The surface this binder covers on TsaE, a tRNA threonylcarbamoyladenosine biosynthesis protein from Bacteroidota, is a mostly helical patch of aromatic and acidic side chains, bordered by a loop containing leucines. The binder is a helical minibinder of 89 residues. Nothing here is measured in a lab: the structures and the effect of every edit are computed predictions.

The target's sequence is: MSSYKAYSEQELKTIASALIQDFRDQKVILFYGEMGVGKTTLIKVICKQLGVEEVTNSPTFSIINEYLSTTNESIYHFDFYRIEKEAEVFDLGYEDYFYSGNYCFVEWPEKIPNLLPNNSVKVNIVQDEENNRIISVVP

The binder starts as: SPEAARRERQRMARRVTAVFEKYMPENAGPLARALERADARLRAAGSSSRSLGLPEQSRQYLRQLIAQKWDEMSEEDRAVILEFLRRLQ

Predicted starting complex, target first:
């Protein structure tokens, strides 16, 4: 378990680099935290560190966005905020992404508790009493 | 043979989907499509397996759905489900 404290958005580049090391060989990364806590912003910075040069946005309506790194590897960003039933994600063919060997960054993973791989990494983001961000990684 | 195994997988898929339409209709379409995706992967690999080719988390998810409706199912439908569960192994 690793923990990081961000006092500003400037620190996210350094924290993102450390988080990528904490992921080790795991590719399915689950992001937990309240609305507006900074999940999407952190994912954008992580994607940039992994070599994504295109503009990235949360796929709230499309559920999945696919990006290419500078080495032509796929990176998948999921946002399950708007799903109402796990059956929607099951029907998506989620297994083709989660078992692809490519990074999957997943917002709102609590919407699909029964479909999450056992070997995923959890990233939790919370605000402290001073509105700093505490980012913790549970392998 | 791979062709015989495929026919068995397709037969099982139709039977279990019909049971899902009766008790879990919201999941029948998604199940049918998931089984077709798994069958396609097994065909691409040239597999002679009669296993349905679903990943472990999908198998666990389906077992939970079945458990929720088990007491409502007829003996005949339960027999179809038991055969399906055997092939999920």
């Amino acid at each position: 378990m690793s923990s990081y404290k961000a006092y500003s958005e400037q620190e996210l580049k350094t924290i993102a680099s450390a988080l990528i090391q904490d992921f080790r060989d795991q590719k399915v990364i689950l992001f937990y935290g309240e609305m507006g806590v900074g999940k999407t912003t952190l994912i954008k910075v992580i994607c940039k560190q992994l070599g994504v040069e295109e503009v990235t946005n949360s796929p709230t309506f499309s559920i999945i966005n696919e990006y290419l790194s500078t080495t032509n590897e796929s990176i998948y960003h999921f946002d399950f905020y708007r799903i109402e039933k796990e059956a929607e994600v099951f029907d998506l063919g989620y297994e083709d992404y989660f078992y692809s060997g490519n990074y999957c960054f997943v917002e709102w993973p609590e919407k699909i508790p029964n479909l999450l791989p056992n070997n995923s990494v959890k990233v939790n983001i919370v605000q402290d009493e001073e509105n700093n961000r505490i980012i913790s990684v549970v392998p | 043979s791979p062709e015989a195994a495929r026919r068995e997988r397709q037969r099982m898929a139709r039977r279990v989907t019909a049971v899902f339409e009766k008790y879990m209709p919201e999941n029948a379409g998604p199940l049918a499509r998931a089984l077709e995706r798994a069958d396609a992967r097994l065909r691409a690999a040239g597999s002679s397996s009669r296993s349905l080719g679903l990943p472990e988390q999908s198998r666990q998810y389906l077992r939970q759905l079945i458990a929720q409706k088990w007491d409502e199912m007829s003996e005949e439908d339960r027999a179809v489900i038991l055969e399906f569960l055997r092939r999920l192994q």

Each mutant is made from the running best, initially the starting design, and compared with it. All edits are in the binder.

Binder Arg41, in helix 2, forms salt bridges with target Glu95 and Asp96. Binder Gln57, in helix 3, hydrogen-bonds to target Tyr99 and rests against Leu115, Leu116 and Pro117. True or false: R41Y with Q57I would boost predicted affinity?

False; predicted affinity goes down, and the mutant has no reliable placement on the target. Losing a positive charge beside two acidic residues is a plausible cause, though the two edits cannot be separated.

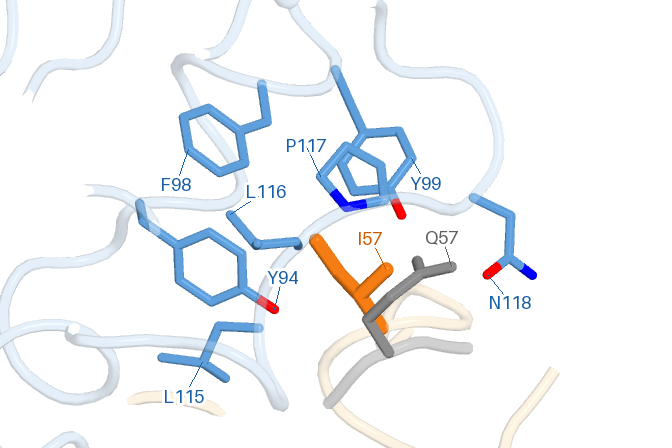
Q57I is shown near target Tyr99, Leu115 and Pro117, with the old side chain gray, the new one orange and target residues blue. In every panel, a dashed line is a polar contact in that particular model; only those that persist from model to model count as bonds in the text.

Binder Ser58, in helix 3, makes hydrogen bonds to target Tyr94, including one through the backbone. Which better describes the S58I mutant: a stronger predicted binder than the running best, or a weaker one?

A far weaker one in the prediction, with no dependable bound arrangement. Isoleucine lacks serine's hydroxyl, and its branched bulk may not fit the interface as it stands.

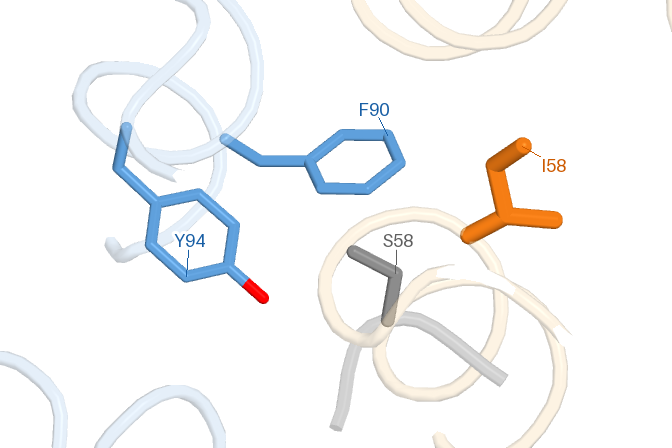
S58I is laid onto the earlier design's pose beside target Phe90 and Tyr94.

In binder helix 2, Glu26 has no lasting partner and Asn27 only grazes target Ala87. The binder's own Arg87, in helix 4, makes no regular contact. Do E26D, N27M and R87F together reduce how well the binder is predicted to hold on?

No, the modelled hold becomes firmer, and all three edits are carried forward. Asp26 forms a salt bridge with target Lys85 and Met27 lies against target Ala87 and Phe90, although binder Gln64 loses its hydrogen bond to target Asn114. The added charge pair and nonpolar cover probably help, but no single edit can take the credit.

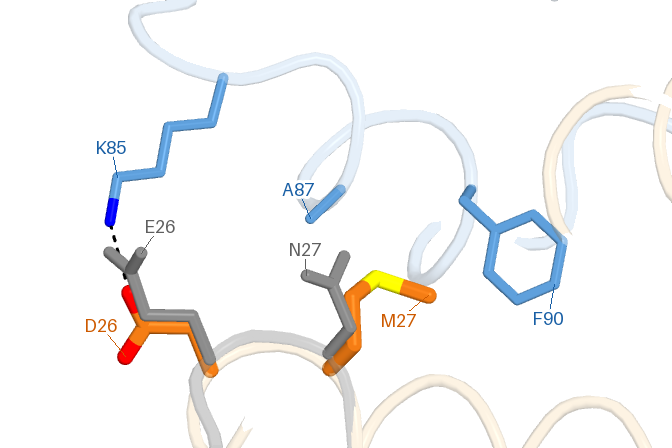
N27M and E26D appear with target Lys85, Ala87 and Phe90.

Binder Tyr61, in helix 3, nestles among target Glu86, Phe90 and Leu115 and hydrogen-bonds to the backbone of Ala87. If Y61N were made, would you expect a stronger or weaker binder?

Much weaker, by prediction, and where it sits becomes uncertain. Asparagine can form hydrogen bonds, but it is probably too short and polar to replace a ring that both fills this space and reaches the target's backbone.

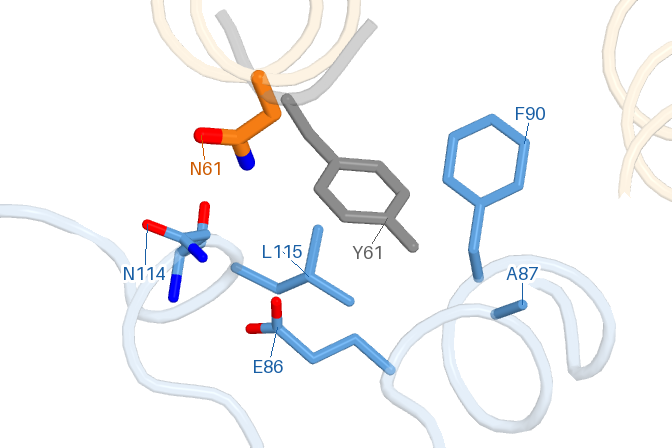
Y61N is overlaid on the earlier design's pose among target Glu86, Ala87, Phe90 and Leu115.

Binder Arg37, in helix 2, hydrogen-bonds to the backbone of target Phe90 and pairs with Glu95. Binder Pro55, in a loop, leans on target Glu95 and Tyr99. Is predicted binding lost with R37T and P55W?

Yes, predicted binding declines sharply, leaving no trustworthy view of the contacts. Threonine has neither arginine's reach nor its charge, and tryptophan may crowd the loop; either change could be responsible.

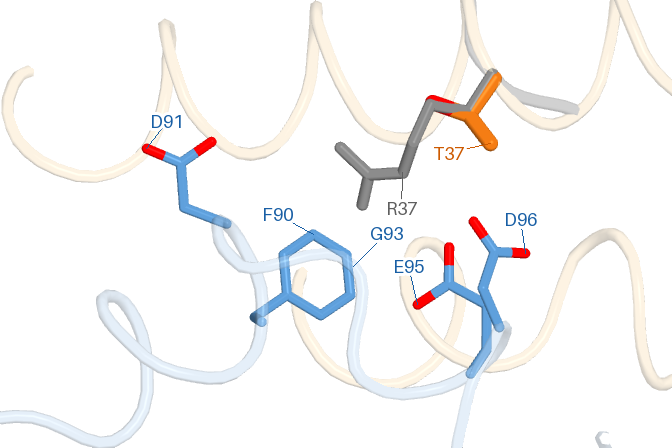
R37T is placed on the earlier design's pose near target Phe90, Asp91 and Glu95.

Binder Leu62, in helix 3, touches target Phe90. True or false: L62G would raise the computed affinity?

False; computed affinity falls steeply, and the binder finds no settled position. Glycine removes the nonpolar side chain and tends to loosen helices, so both packing and helix stability may suffer.

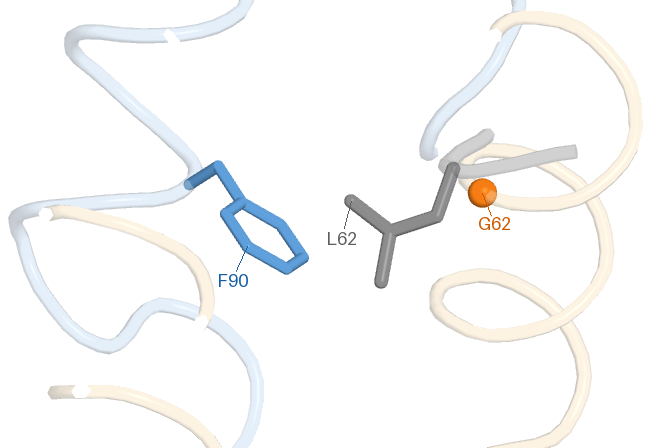
L62G is shown next to target Phe90.

Binder Gln57 now rests on target Leu115 and Leu116, without its initial hydrogen bond. Is the Q57V mutant better described as a stronger or a weaker predicted binder than the running best?

A stronger predicted binder, and it becomes the running best. Val57 touches only target Leu115. A compact nonpolar side chain may suit that leucine better than a flexible polar one, even though it covers less of the loop.

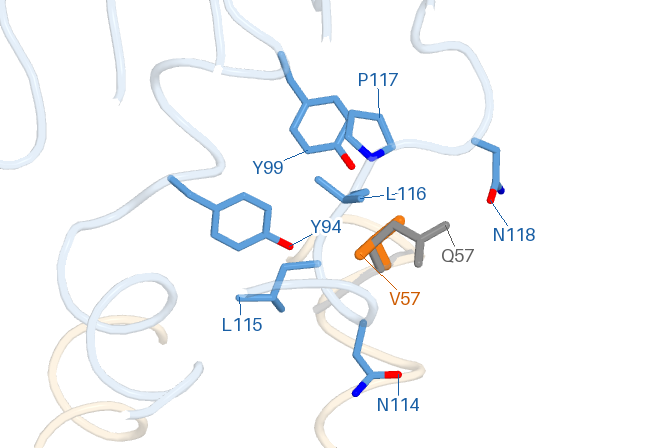
Q57V appears with target Tyr99, Leu115 and Leu116.

Binder Asp26 pairs with target Lys85, and binder Val57 meets target Leu115. Binder Tyr61 keeps its earlier contacts and also touches target Asn114. Do D26W, V57I and Y61I together reduce the modelled hold?

Yes, the modelled hold is greatly reduced, and no clear complex emerges. The mutant gives up a negative charge, a phenol ring and valine's compactness at once, so the blame cannot be assigned.

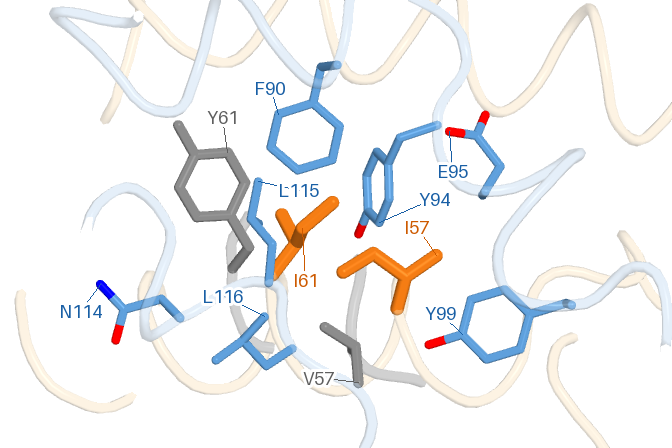
V57I and Y61I are drawn with target Phe90, Tyr94 and Leu115.

Binder Pro2, in helix 1, has no stable contact. Binder Pro55 lies against target Glu95 and Tyr99, and binder Val57 against target Leu115. If P2S, P55S and V57Q were made, would you call the predicted result stronger or weaker?

Far weaker, as computed. Yet Ser55 hydrogen-bonds to target Tyr94 and Glu95, Gln57 bonds to target Tyr99, and binder Ser58 gains contacts with target Phe90 and Glu95. Meanwhile binder Arg37 loses its salt bridge to target Glu95. That loss, a more flexible loop and the reversal of Q57V may outweigh the new hydrogen bonds.

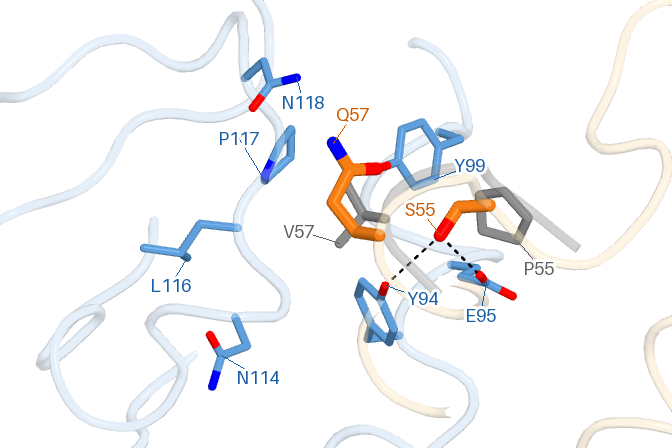
V57Q and P55S are shown near target Tyr94, Glu95 and Tyr99.

Binder Ser58, now next to Val57, still makes its hydrogen bonds to target Tyr94. Is predicted binding lost with S58I in this setting?

Yes, predicted binding again drops heavily, with no credible placement. The edits adopted so far apparently do not make room for isoleucine or compensate for serine's bonds.

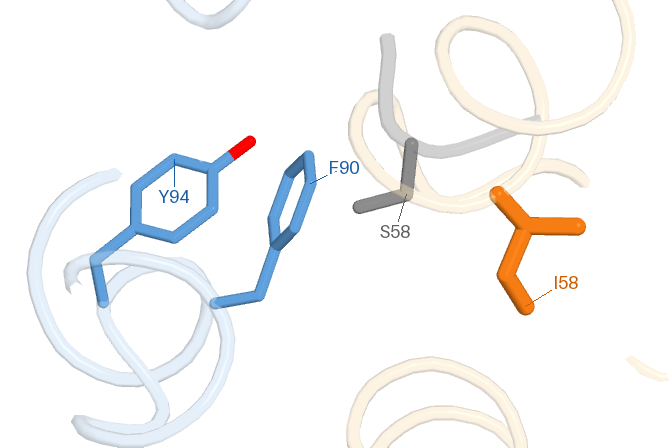
S58I appears beside target Phe90 and Tyr94.

Binder Tyr61 touches the acidic target Glu86 as well as Ala87, Phe90, Asn114 and Leu115. True or false: Y61R would boost the expected affinity?

False; expected affinity goes far down, and the bound geometry is unresolved. Arginine could in principle pair with the glutamate, but its charge is probably a poor match for the neighbouring phenylalanine and leucine.

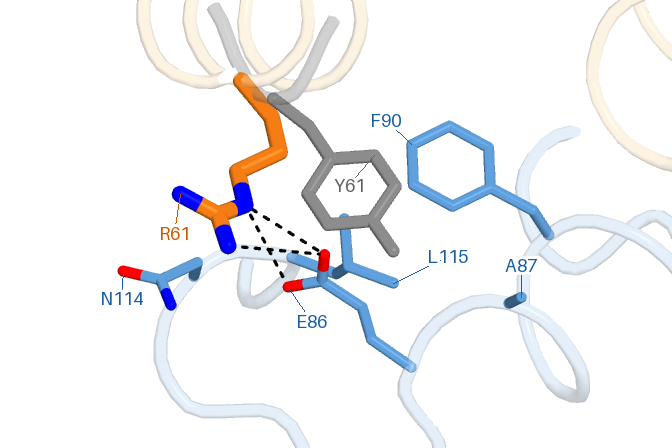
Y61R is drawn among target Glu86, Phe90, Asn114 and Leu115.

The same binder Tyr61 combines nonpolar contact at target Phe90 and Leu115 with a bond to the backbone of Ala87. Which better describes Y61M: a stronger predicted binder, or a weaker one?

A much weaker one, in a prediction that cannot place it with confidence. Nonpolar character alone seems insufficient, since methionine offers neither the flat ring nor the hydroxyl.

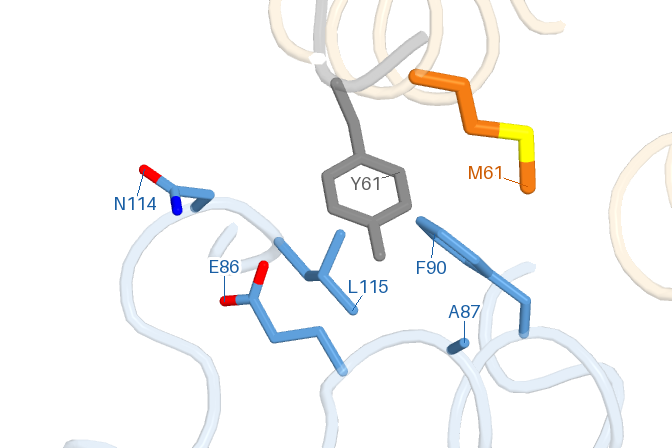
Y61M is shown with target Ala87, Phe90 and Leu115.

Binder Asp26 pairs with target Lys85, and binder Arg41 with target Glu95 and Asp96. Do D26W and R41E loosen the binder's predicted hold?

Yes, the predicted hold is severely reduced, and no reliable pose remains. Glu41 would face two like charges, making repulsion a likely factor, though removing the charge at position 26 may also contribute.

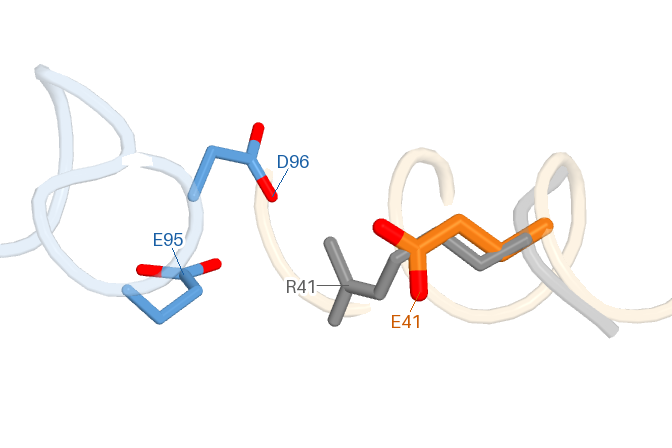
R41E appears with target Glu95 and Asp96.

Binder Met24 sits in a loop and makes no consistent contact with the target. If M24L were made, would you expect a stronger or weaker binder?

Neither; predicted binding is comparable to before, and the edit is not kept. Leu24 also lacks a steady partner, which may be why this exchange of nonpolar residues matters little.

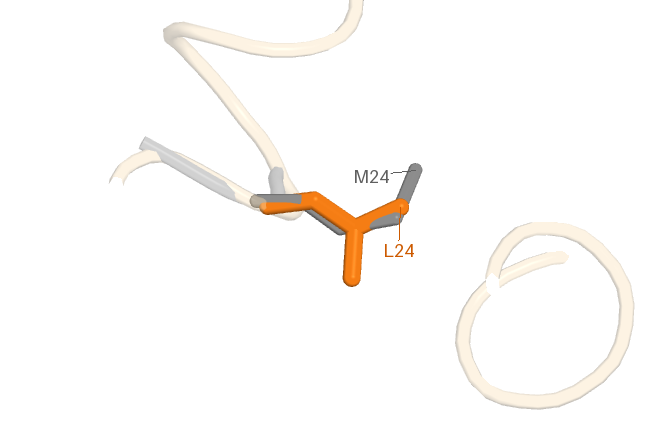
M24L is shown with no target residue close enough to draw.

Binder Leu52, another loop residue, likewise has no lasting target contact. Is predicted binding lost with L52F?

No, predicted binding is gained, and L52F joins the running best. Phe52 makes no steady contact either, so the contacts do not explain the improvement.

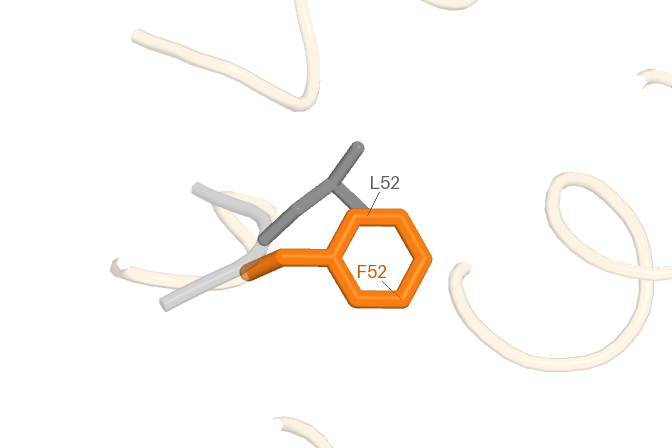
L52F is drawn without target residues, as none lies close enough.

Binder Ala34, in helix 2, rests on target Phe90, while the binder's loop residue Leu54 and helix 3 residue Gln60 have no regular partners. True or false: A34G, L54F and Q60N together would boost predicted affinity?

True, predicted affinity goes up, and all three are kept. Gly34 only brushes target Phe90, Phe54 now presses against it, and Asn60 remains unengaged. Binder Arg41 also regains a salt bridge to target Glu95 that had lapsed. Trimming position 34 may give the new ring room, but the edits are not tested separately.

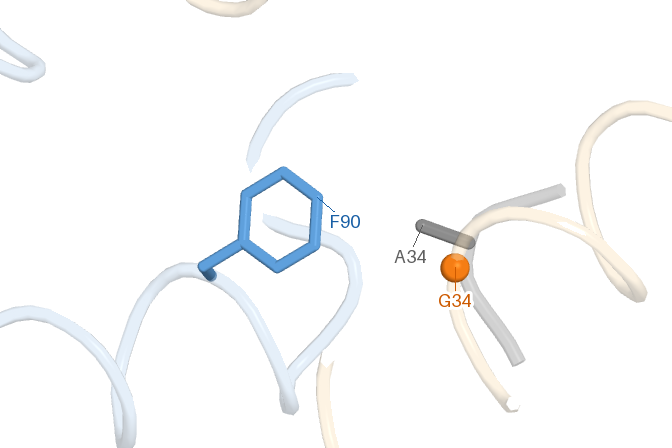
A34G is shown beside target Phe90.

Binder Arg33, in helix 2, forms a salt bridge with target Asp91, and binder Phe54 contacts target Phe90. Which better describes the mutant with R33L and F54P: a stronger predicted binder, or a weaker one?

A far weaker one by prediction, with no convincing fit to the target. It removes both a charge partner and an aromatic contact, and either loss could account for the fall.

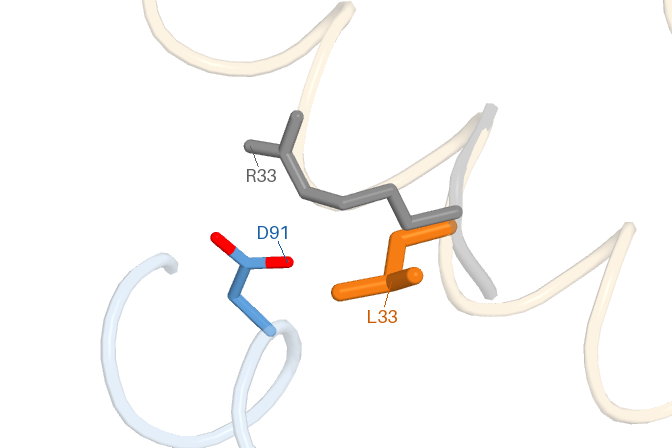
R33L is laid onto the earlier design's pose near target Asp91.

Binder Ala4, in helix 1, has no stable contact. Binder Ser58 still hydrogen-bonds to target Tyr94, though no longer through the backbone. Do A4E and S58I reduce how well the binder is predicted to hold on?

No, the predicted hold becomes firmer, and both edits are carried forward. Ile58 fits against target Phe90, Tyr94 and Glu95, while Glu4 finds no steady partner. Binder Pro55 lets go of target Glu95, and binder Leu62 of target Phe90. Since S58I alone does badly in two earlier settings, the intervening edits may have reshaped the interface to accept it, although a role for A4E cannot be excluded.

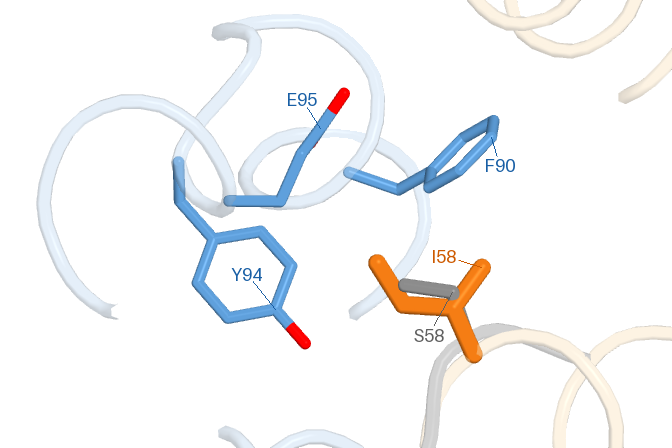
S58I appears with target Phe90, Tyr94 and Glu95.

Binder Phe54 lies on target Phe90. Binder Tyr61 sits against target Glu86, Phe90 and Leu115 and bonds to the backbone of Ala87. If F54W and Y61W were made, would you expect a stronger or weaker binder?

Much weaker, as modelled, and without a well-defined pose. Both positions stay aromatic, but tryptophan may be too large at either, and it lacks tyrosine's hydroxyl.

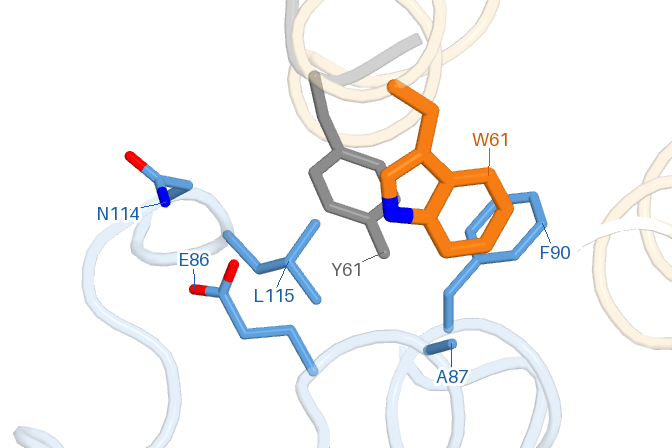
Y61W is overlaid on the earlier design's pose among target Glu86, Ala87, Phe90 and Leu115.

The overall best design carries A4E, E26D, N27M, A34G, L52F, L54F, Q57V, S58I, Q60N and R87F. It is predicted to bind far better than the start, and its interface is modelled with confidence.

Its sequence is: SPEEARRERQRMARRVTAVFEKYMPDMAGPLARGLERADARLRAAGSSSRSFGFPEVIRNYLRQLIAQKWDEMSEEDRAVILEFLRFLQ

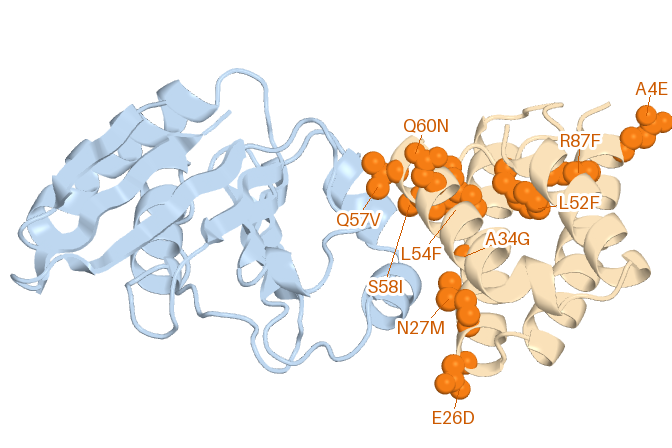
The whole final complex has the target in pale blue and the binder in pale orange, with side chains that differ from the start as orange spheres.

Against this target, the predictions favor nonpolar cover around target Phe90, supplied by binder Met27, Phe54, Ile58 and Tyr61. The evidence is clearest for tyrosine at 61, which combines ring packing with a hydrogen bond to the backbone of target Ala87. Asparagine, arginine and methionine each do far worse there, as do the combined mutants containing isoleucine or tryptophan. Nearby, the predictions prefer valine to glutamine at binder position 57, against target Leu115, and the best design keeps Pro55 against target Tyr99.

Around that core, they favor complementary charges: binder Arg33 for target Asp91, binder Arg37 for target Glu95 and the nearby backbone, binder Arg41 for target Glu95 and Asp96, and binder Asp26 for target Lys85. Every mutant that replaces one of these fares worse, though always alongside other edits.

The predictions thus argue against removing or reversing those charges, replacing binder Tyr61, or cutting binder Leu62 to glycine while it touches target Phe90. Extra hydrogen bonds are no guarantee of better predicted binding. Binder position 58 appears to depend on its surroundings, with serine favored in the earlier designs and isoleucine accepted only in the company of later edits.